# Designing a minibinder against a bacterial four helix bundle protein

Target, a bacterial four helix bundle protein: MRKYDLEERLIDFSVAIINLVDVLPNTKASNHLGGQILRSGTSPALNYGEAQSSESKKDFIHKFKVILKELRETLVCIKILKKSKIVLESELADFLHKESNELISIFVKSIETAQRNNN

Starting binder: MKESTKKEFIKLLRDLKASNLSDDEKIKKLEAMANKYSNDASVEIKAYGAILGLYAGVASAQFDKVIESIKND

Backbone model:
């Protein structure tokens, strides 16, 4: 069994986003928001993968900042879906809401640590 | 990355994994590794990758992945 690391955590997040989008109703608003969250919610895993090929600390930090931006966008999309009642009583949406917040906190702390040591 | 630096970094990661040090103490030691080899982006990136694992609560698996990455560098 593979050990659970951050890459796998971000991939799981992406899969949960896909599963959420798949069950949204076929309405104009849902299709629009679904497209938005599908892009923003899967982007963190892809950017994390690219960060492993970074050639500088500056580029590495930049990719983390992109991840943070996408996570914040994803969180707002989840909040809109809940408040608009497009999504009701969804364990998946609740998971994604909580996980978005946790991932945001992790990347904020990581970026702060990396930037604090730029002497 | 030089072979001596790889050995040093792998030893550090293994020692931290086995230690009773706090996450903050582990972060400081990883930061020191990055600073010691600040002219080597691979060392810096891998050190901050390990620190990320501490913040994410998956340090053991993350450290193992970083060790593997160092071996393949």
């Amino acid at each position: 069994m593979r050990k659970y690391d951050l890459e796998e955590r971000l991939i799981d997040f992406s899969v949960a986003i896909i599963n959420l989008v798949d069950v949204l109703p076929n309405t104009k608003a849902s299709n629009h928001l679904g497209g938005q969250i599908l892009r923003s919610g899967t982007s963190p895993a892809l950017n994390y993968g690219e960060a492993q090929s970074s050639e500088s600390k500056k580029d590495f930090i930049h990719k983390f900042k992109v991840i943070l931006k996408e996570l914040r966008e994803t969180l707002v999309c989840i909040k809109i879906l809940k408040k608009s009642k497009i999504v009701l009583e969804s364990e998946l949406a609740d998971f994604l809401h909580k996980e978005s917040n946790e991932l945001i906190s992790i990347f904020v702390k990581s970026i702060e640590t990396a930037q604090r040591n730029n002497n | 990355m030089k072979e001596s630096t790889k050995k040093e970094f792998i030893k550090l990661l293994r020692d931290l994994k086995a230690s009773n040090l706090s996450d903050d103490e582990k972060i400081k030691k990883l930061e020191a590794m990055a600073n010691k080899y600040s002219n080597d982006a691979s060392v810096e990136i891998k050190a901050y990758g390990a620190i990320l694992g501490l913040y994410a609560g998956v340090a053991s698996a993350q450290f193992d992945k970083v060790i593997e990455s160092i071996k393949n560098d």

All structures and binding outcomes here are computed predictions, not measurements.

## Helix 3 and the target surface around F60

Problem: Would I45R, in the binder's helix 3, strengthen its grip on the target?

Solution: No, the predicted grip is far weaker. Binder I45 rests against target S54, S56 and F60. Arginine still reaches S54 and F60 and hydrogen-bonds to the backbone of Q52 and S54, but loses S56. The new bonds probably cannot repay the cost of partly burying a charge. The starting design remains the template, the best design so far, on which each mutant is built.

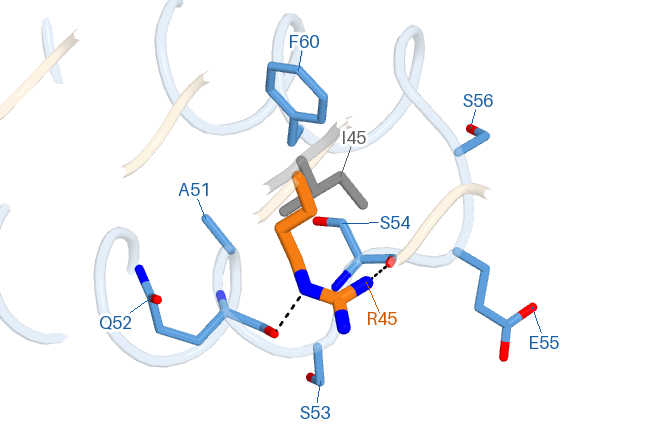
I45R near target Q52, S54, S56 and F60, with the old side chain gray, the new one orange and target residues blue. Only one of the repeated predictions is pictured each time, with dashes for its possible hydrogen bonds; the description keeps to bonds found in a majority of the models.

Problem: Is Y48V, also in helix 3, deleterious to binding?

Solution: Yes, it is predicted to be deleterious. Binder Y48 lies against target K57, F60, T113 and A114 and hydrogen-bonds to K57 and N117. Valine reaches only F60 and A114, so it seems too short to span this surface. The template keeps tyrosine.

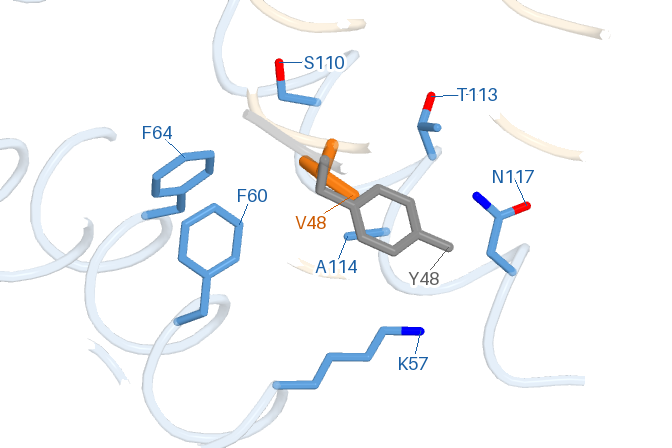
Y48V with target K57, F60, T113, A114 and N117.

Problem: Would the helix 3 mutant A41S bind any differently from the template?

Solution: Yes, it is expected to bind more strongly. Binder A41 only grazes target loop residues E55 and S56, whereas serine hydrogen-bonds to the E55 backbone. Supplying a polar partner with little extra bulk plausibly outweighs the loss of a hydrogen bond between binder E31 and target N117. A41S joins the template.

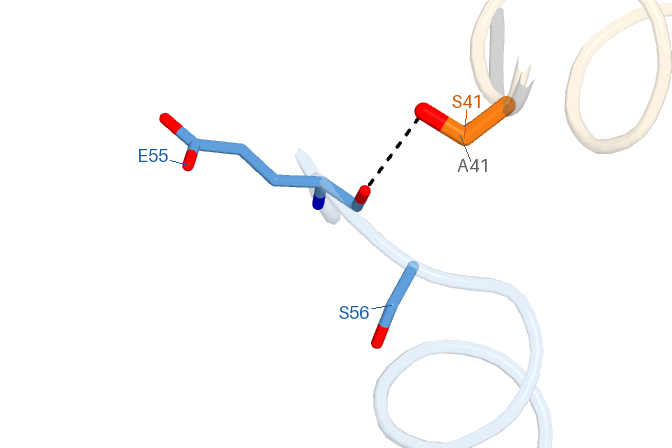
A41S beside target E55 and S56.

Problem: Does the helix 3 mutant G49L lose affinity for the target?

Solution: Yes, predicted affinity falls sharply. Binder G49 hardly meets target F60. Leucine contacts the target's Y48, Q52 and F60, but binder E44 comes away from target K57. The added contacts may come at the price of crowding in this template, which keeps glycine.

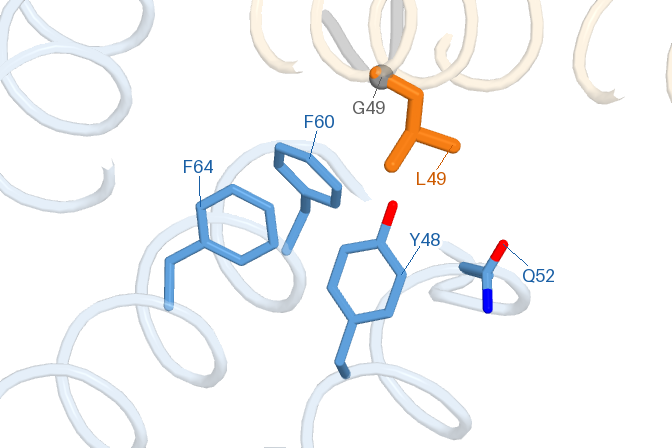
G49L among target Y48, Q52, F60 and F64.

## Charged positions on helices 4 and 2

Problem: What happens to binding if we go with K65S in helix 4?

Solution: Predicted binding improves. Binder K65 leans on target D5 and forms salt bridges with D5 and E7, while serine simply hydrogen-bonds to D5. Exposed salt bridges often contribute little, and a short side chain may be cheaper to hold in place than a flexible lysine. K65S is carried forward.

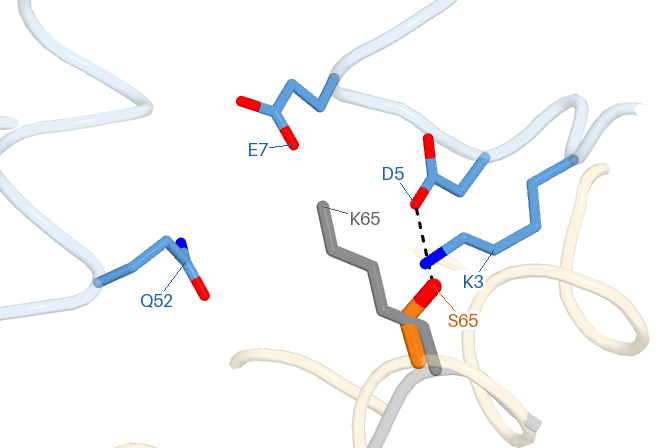
K65S near target K3, D5 and E7.

Problem: Is E31D, in helix 2, deleterious to binding?

Solution: Yes, the computed effect is severely deleterious. Binder E31 forms a salt bridge with target R116. Aspartate has the same charge with less reach, but the mutant cannot be placed reliably on the target, so its contacts and the cause of the loss are uncertain. The template keeps E31.

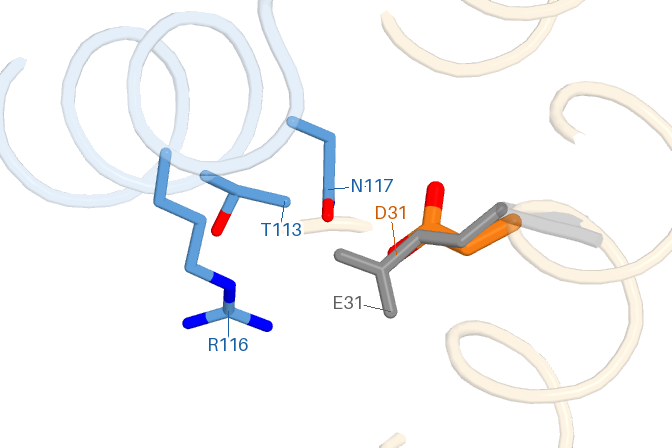
E31D, overlaid on the template's pose, with target T113, R116 and N117.

## Position 45 and the neighbouring target loop

Problem: Would I45G strengthen the binder's hold on the target?

Solution: No, the modelled hold is much weaker. In the current template, binder I45 nestles against target S54, S56, K57 and F60. Glycine only brushes Q52 and F60. It probably leaves a gap, and its flexibility may also destabilize helix 3. The template is unchanged.

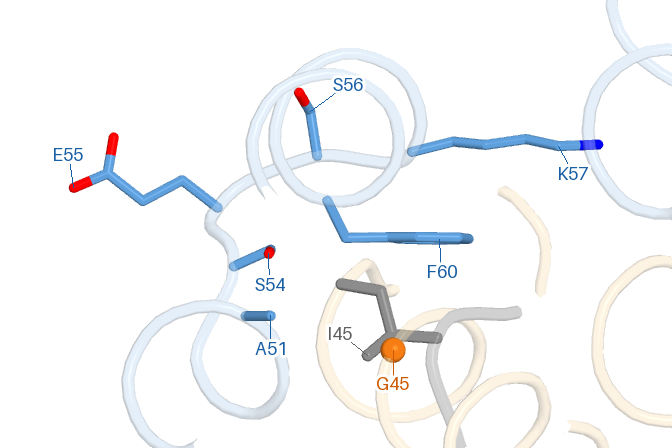
I45G with target S54, S56, K57 and F60.

Problem: Would I45W change how tightly the binder holds the target?

Solution: Yes, it is predicted to bind far more weakly. Tryptophan keeps isoleucine's contact with target F60 but trades S54, S56 and K57 for A51 and Q52. Binder I51 also parts from target T113. The large ring apparently cannot sit against the loop as isoleucine does, and I45 stays.

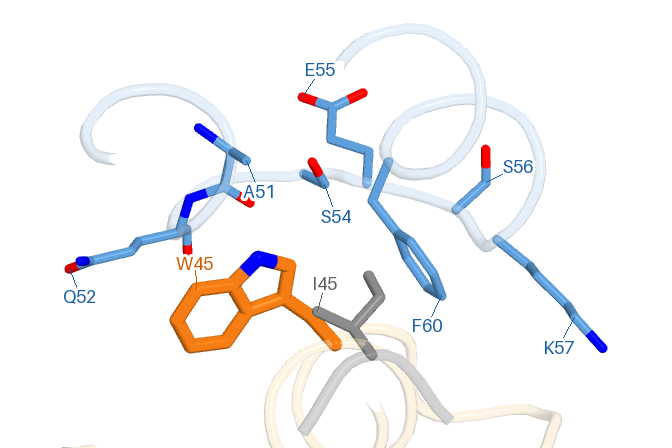
I45W near target A51, Q52, S54, S56 and F60.

Problem: Does the I45V mutant lose affinity?

Solution: Yes, predicted affinity is lost, though less than with glycine or tryptophan. Valine is just one carbon smaller than isoleucine, yet it retains only target F60 and lets go of S54, S56 and K57. This site seems to need a particular size and shape as well as hydrophobicity. The template retains isoleucine.

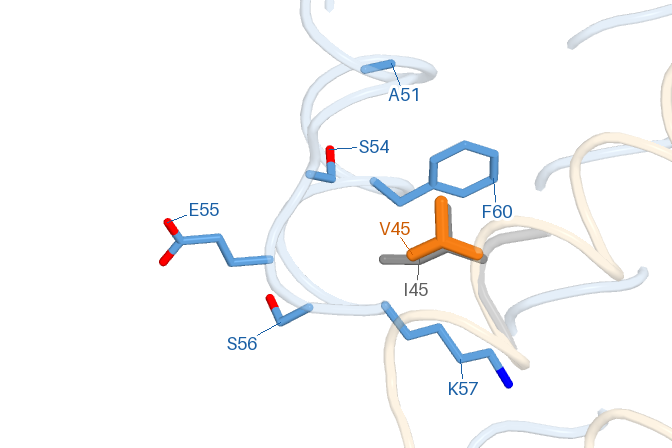
I45V alongside target S54, S56, K57 and F60.

## The ends of the target chain

Problem: What happens to binding with N35L in helix 2?

Solution: Modelled binding gets weaker. Binder N35 lightly touches target N117 and N119, and leucine finds no lasting partner. A nonpolar group may be poorly suited beside this polar tail, but such faint contacts explain little. The substitution is dropped.

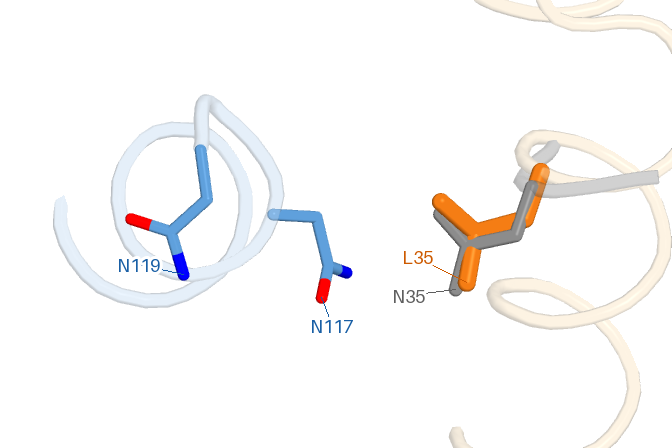
N35L near target N117 and N119.

Problem: Would A61I, in helix 4, tighten the binder's grip?

Solution: No, it weakens the predicted grip. Binder A61 sits against target Y4 and D5. Isoleucine adds K3, but binder V58 loses its contact with Y4, suggesting that the larger side chain displaces its neighbour. Alanine stays in the template.

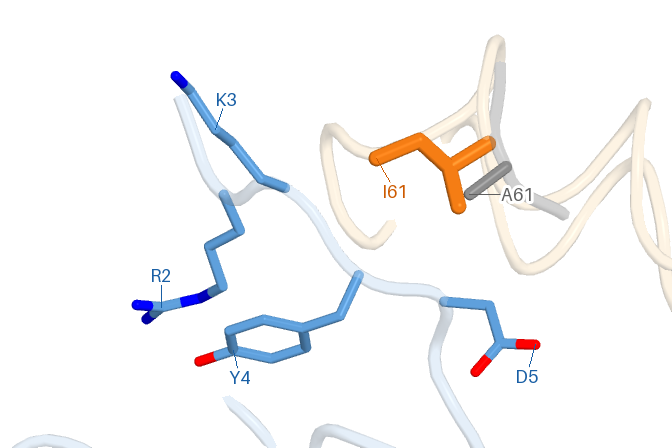
A61I with target K3, Y4 and D5.

## The target helices bearing F64 and T113

Problem: Is L52A, in helix 3, deleterious to binding?

Solution: No, it is predicted to be advantageous. Binder L52 contacts the target's L6, Y48, F64 and F107. Alanine keeps only F64, while the binder's own Y48 gains contact with target F60. A smaller residue may let helix 3 settle more comfortably, although the F60 contact also appears in weaker mutants and cannot alone explain the gain. L52A enters the template.

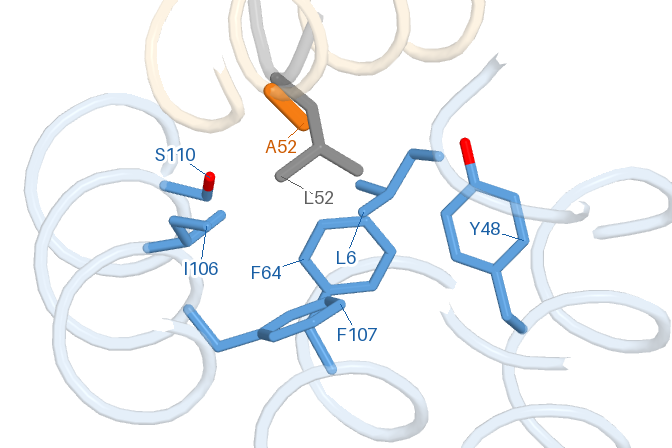
L52A among target L6, Y48, F64 and F107.

Problem: Would the helix 3 mutant Y55E bind any differently from the template?

Solution: Yes, it is expected to bind more weakly. Binder Y55 lies along target K109, S110 and T113 and hydrogen-bonds to T113. Glutamate hydrogen-bonds to S110 and T113 but packs only against K109, and binder E31 and I51 both lose touch with T113. The ring's broad surface appears to be worth more than extra polar bonds. Y55 is retained.

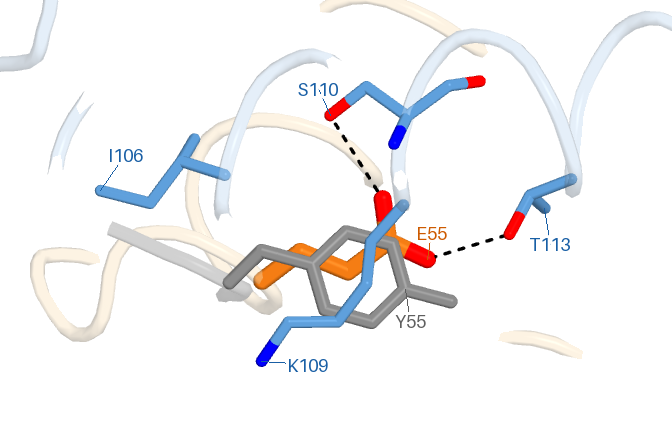
Y55E beside target I106, K109, S110 and T113.

Problem: Does the G49I mutant lose affinity for the target?

Solution: No, predicted affinity is about the same. Where binder G49 just skims target F60, isoleucine meets the target's Y48, Q52, F60 and F64. Losses elsewhere may offset this: binder A52 leaves F64, and binder Q62 loses its hydrogen bond to target Y48. Isoleucine may fare better than leucine did because of its shape or because L52A has made room, but the differing templates prevent a firm conclusion. The template keeps glycine.

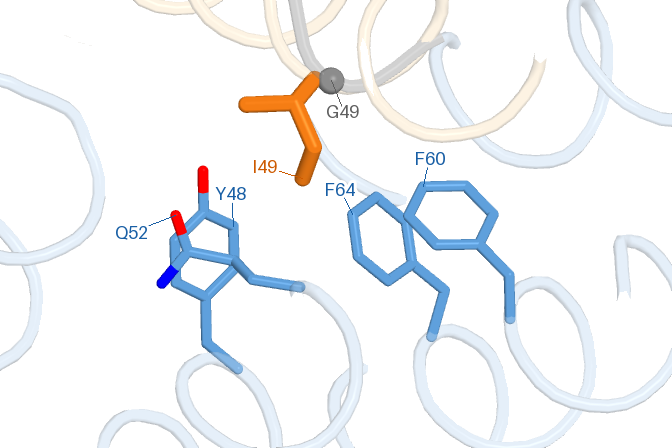
G49I among target Y48, Q52, F60 and F64.

Problem: What happens to binding if we go with Y48F in the binder?

Solution: Very little; computed binding is roughly unchanged. Phenylalanine covers target K57, F60, T113 and A114 as tyrosine does, and also touches N117. Taken with Y48V, this suggests that the ring matters and the hydroxyl is dispensable. The template stays as it is.

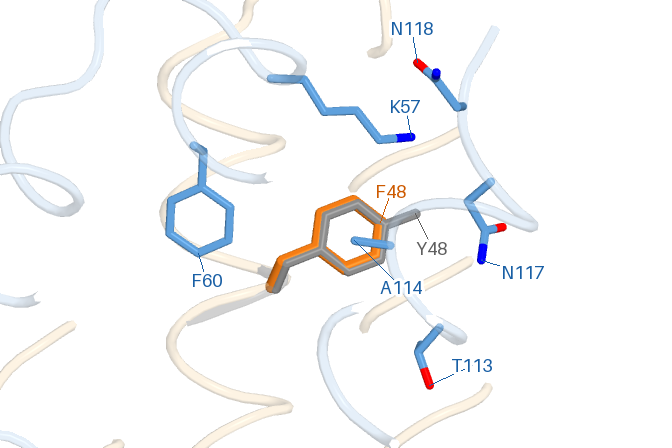
Y48F with target K57, F60, T113, A114 and N117.

Problem: Would E31Q strengthen how the binder grips the target?

Solution: No, predicted binding stays roughly where it is. Glutamine keeps binder E31's contact with target T113 but gives up the salt bridge to R116. Since the shorter, charged aspartate fares much worse, length may matter more than charge, though that mutant's structure is uncertain. E31 remains.

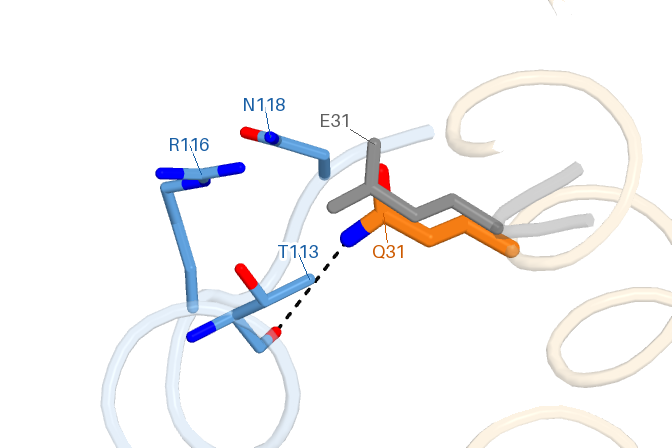
E31Q near target T113, R116 and N118.

## The interface as a whole

The best design carries A41S/L52A/K65S and is predicted to bind far better than the starting binder, with a confidently modelled interface.

Final binder: MKESTKKEFIKLLRDLKASNLSDDEKIKKLEAMANKYSNDSSVEIKAYGAIAGLYAGVASAQFDSVIESIKND

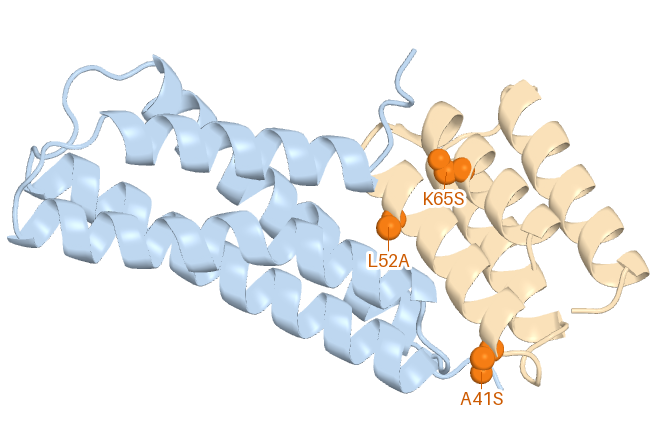
The final complex, with the target pale blue, the binder pale orange and the A41S/L52A/K65S side chains as orange spheres.

The predictions favor an interface carried by binder helix 3. It needs isoleucine at 45 against target F60 and the adjacent loop, an aromatic ring at 48 spanning target K57, F60, T113 and A114, and tyrosine at 55 along target K109, S110 and T113. Between these anchors, small residues serve well: alanine is preferred to leucine at 52, and neither larger residue tried at 49 improves on glycine.

Around this core, the predictions favor serine at binder positions 41 and 65, beside the target's E55 loop and D5 respectively. They also favor alanine at 61, asparagine over leucine at 35, and a side chain of glutamate or glutamine length at 31. They argue against resizing or charging position 45, removing the rings at 48 and 55, and adding bulk merely to gain contacts.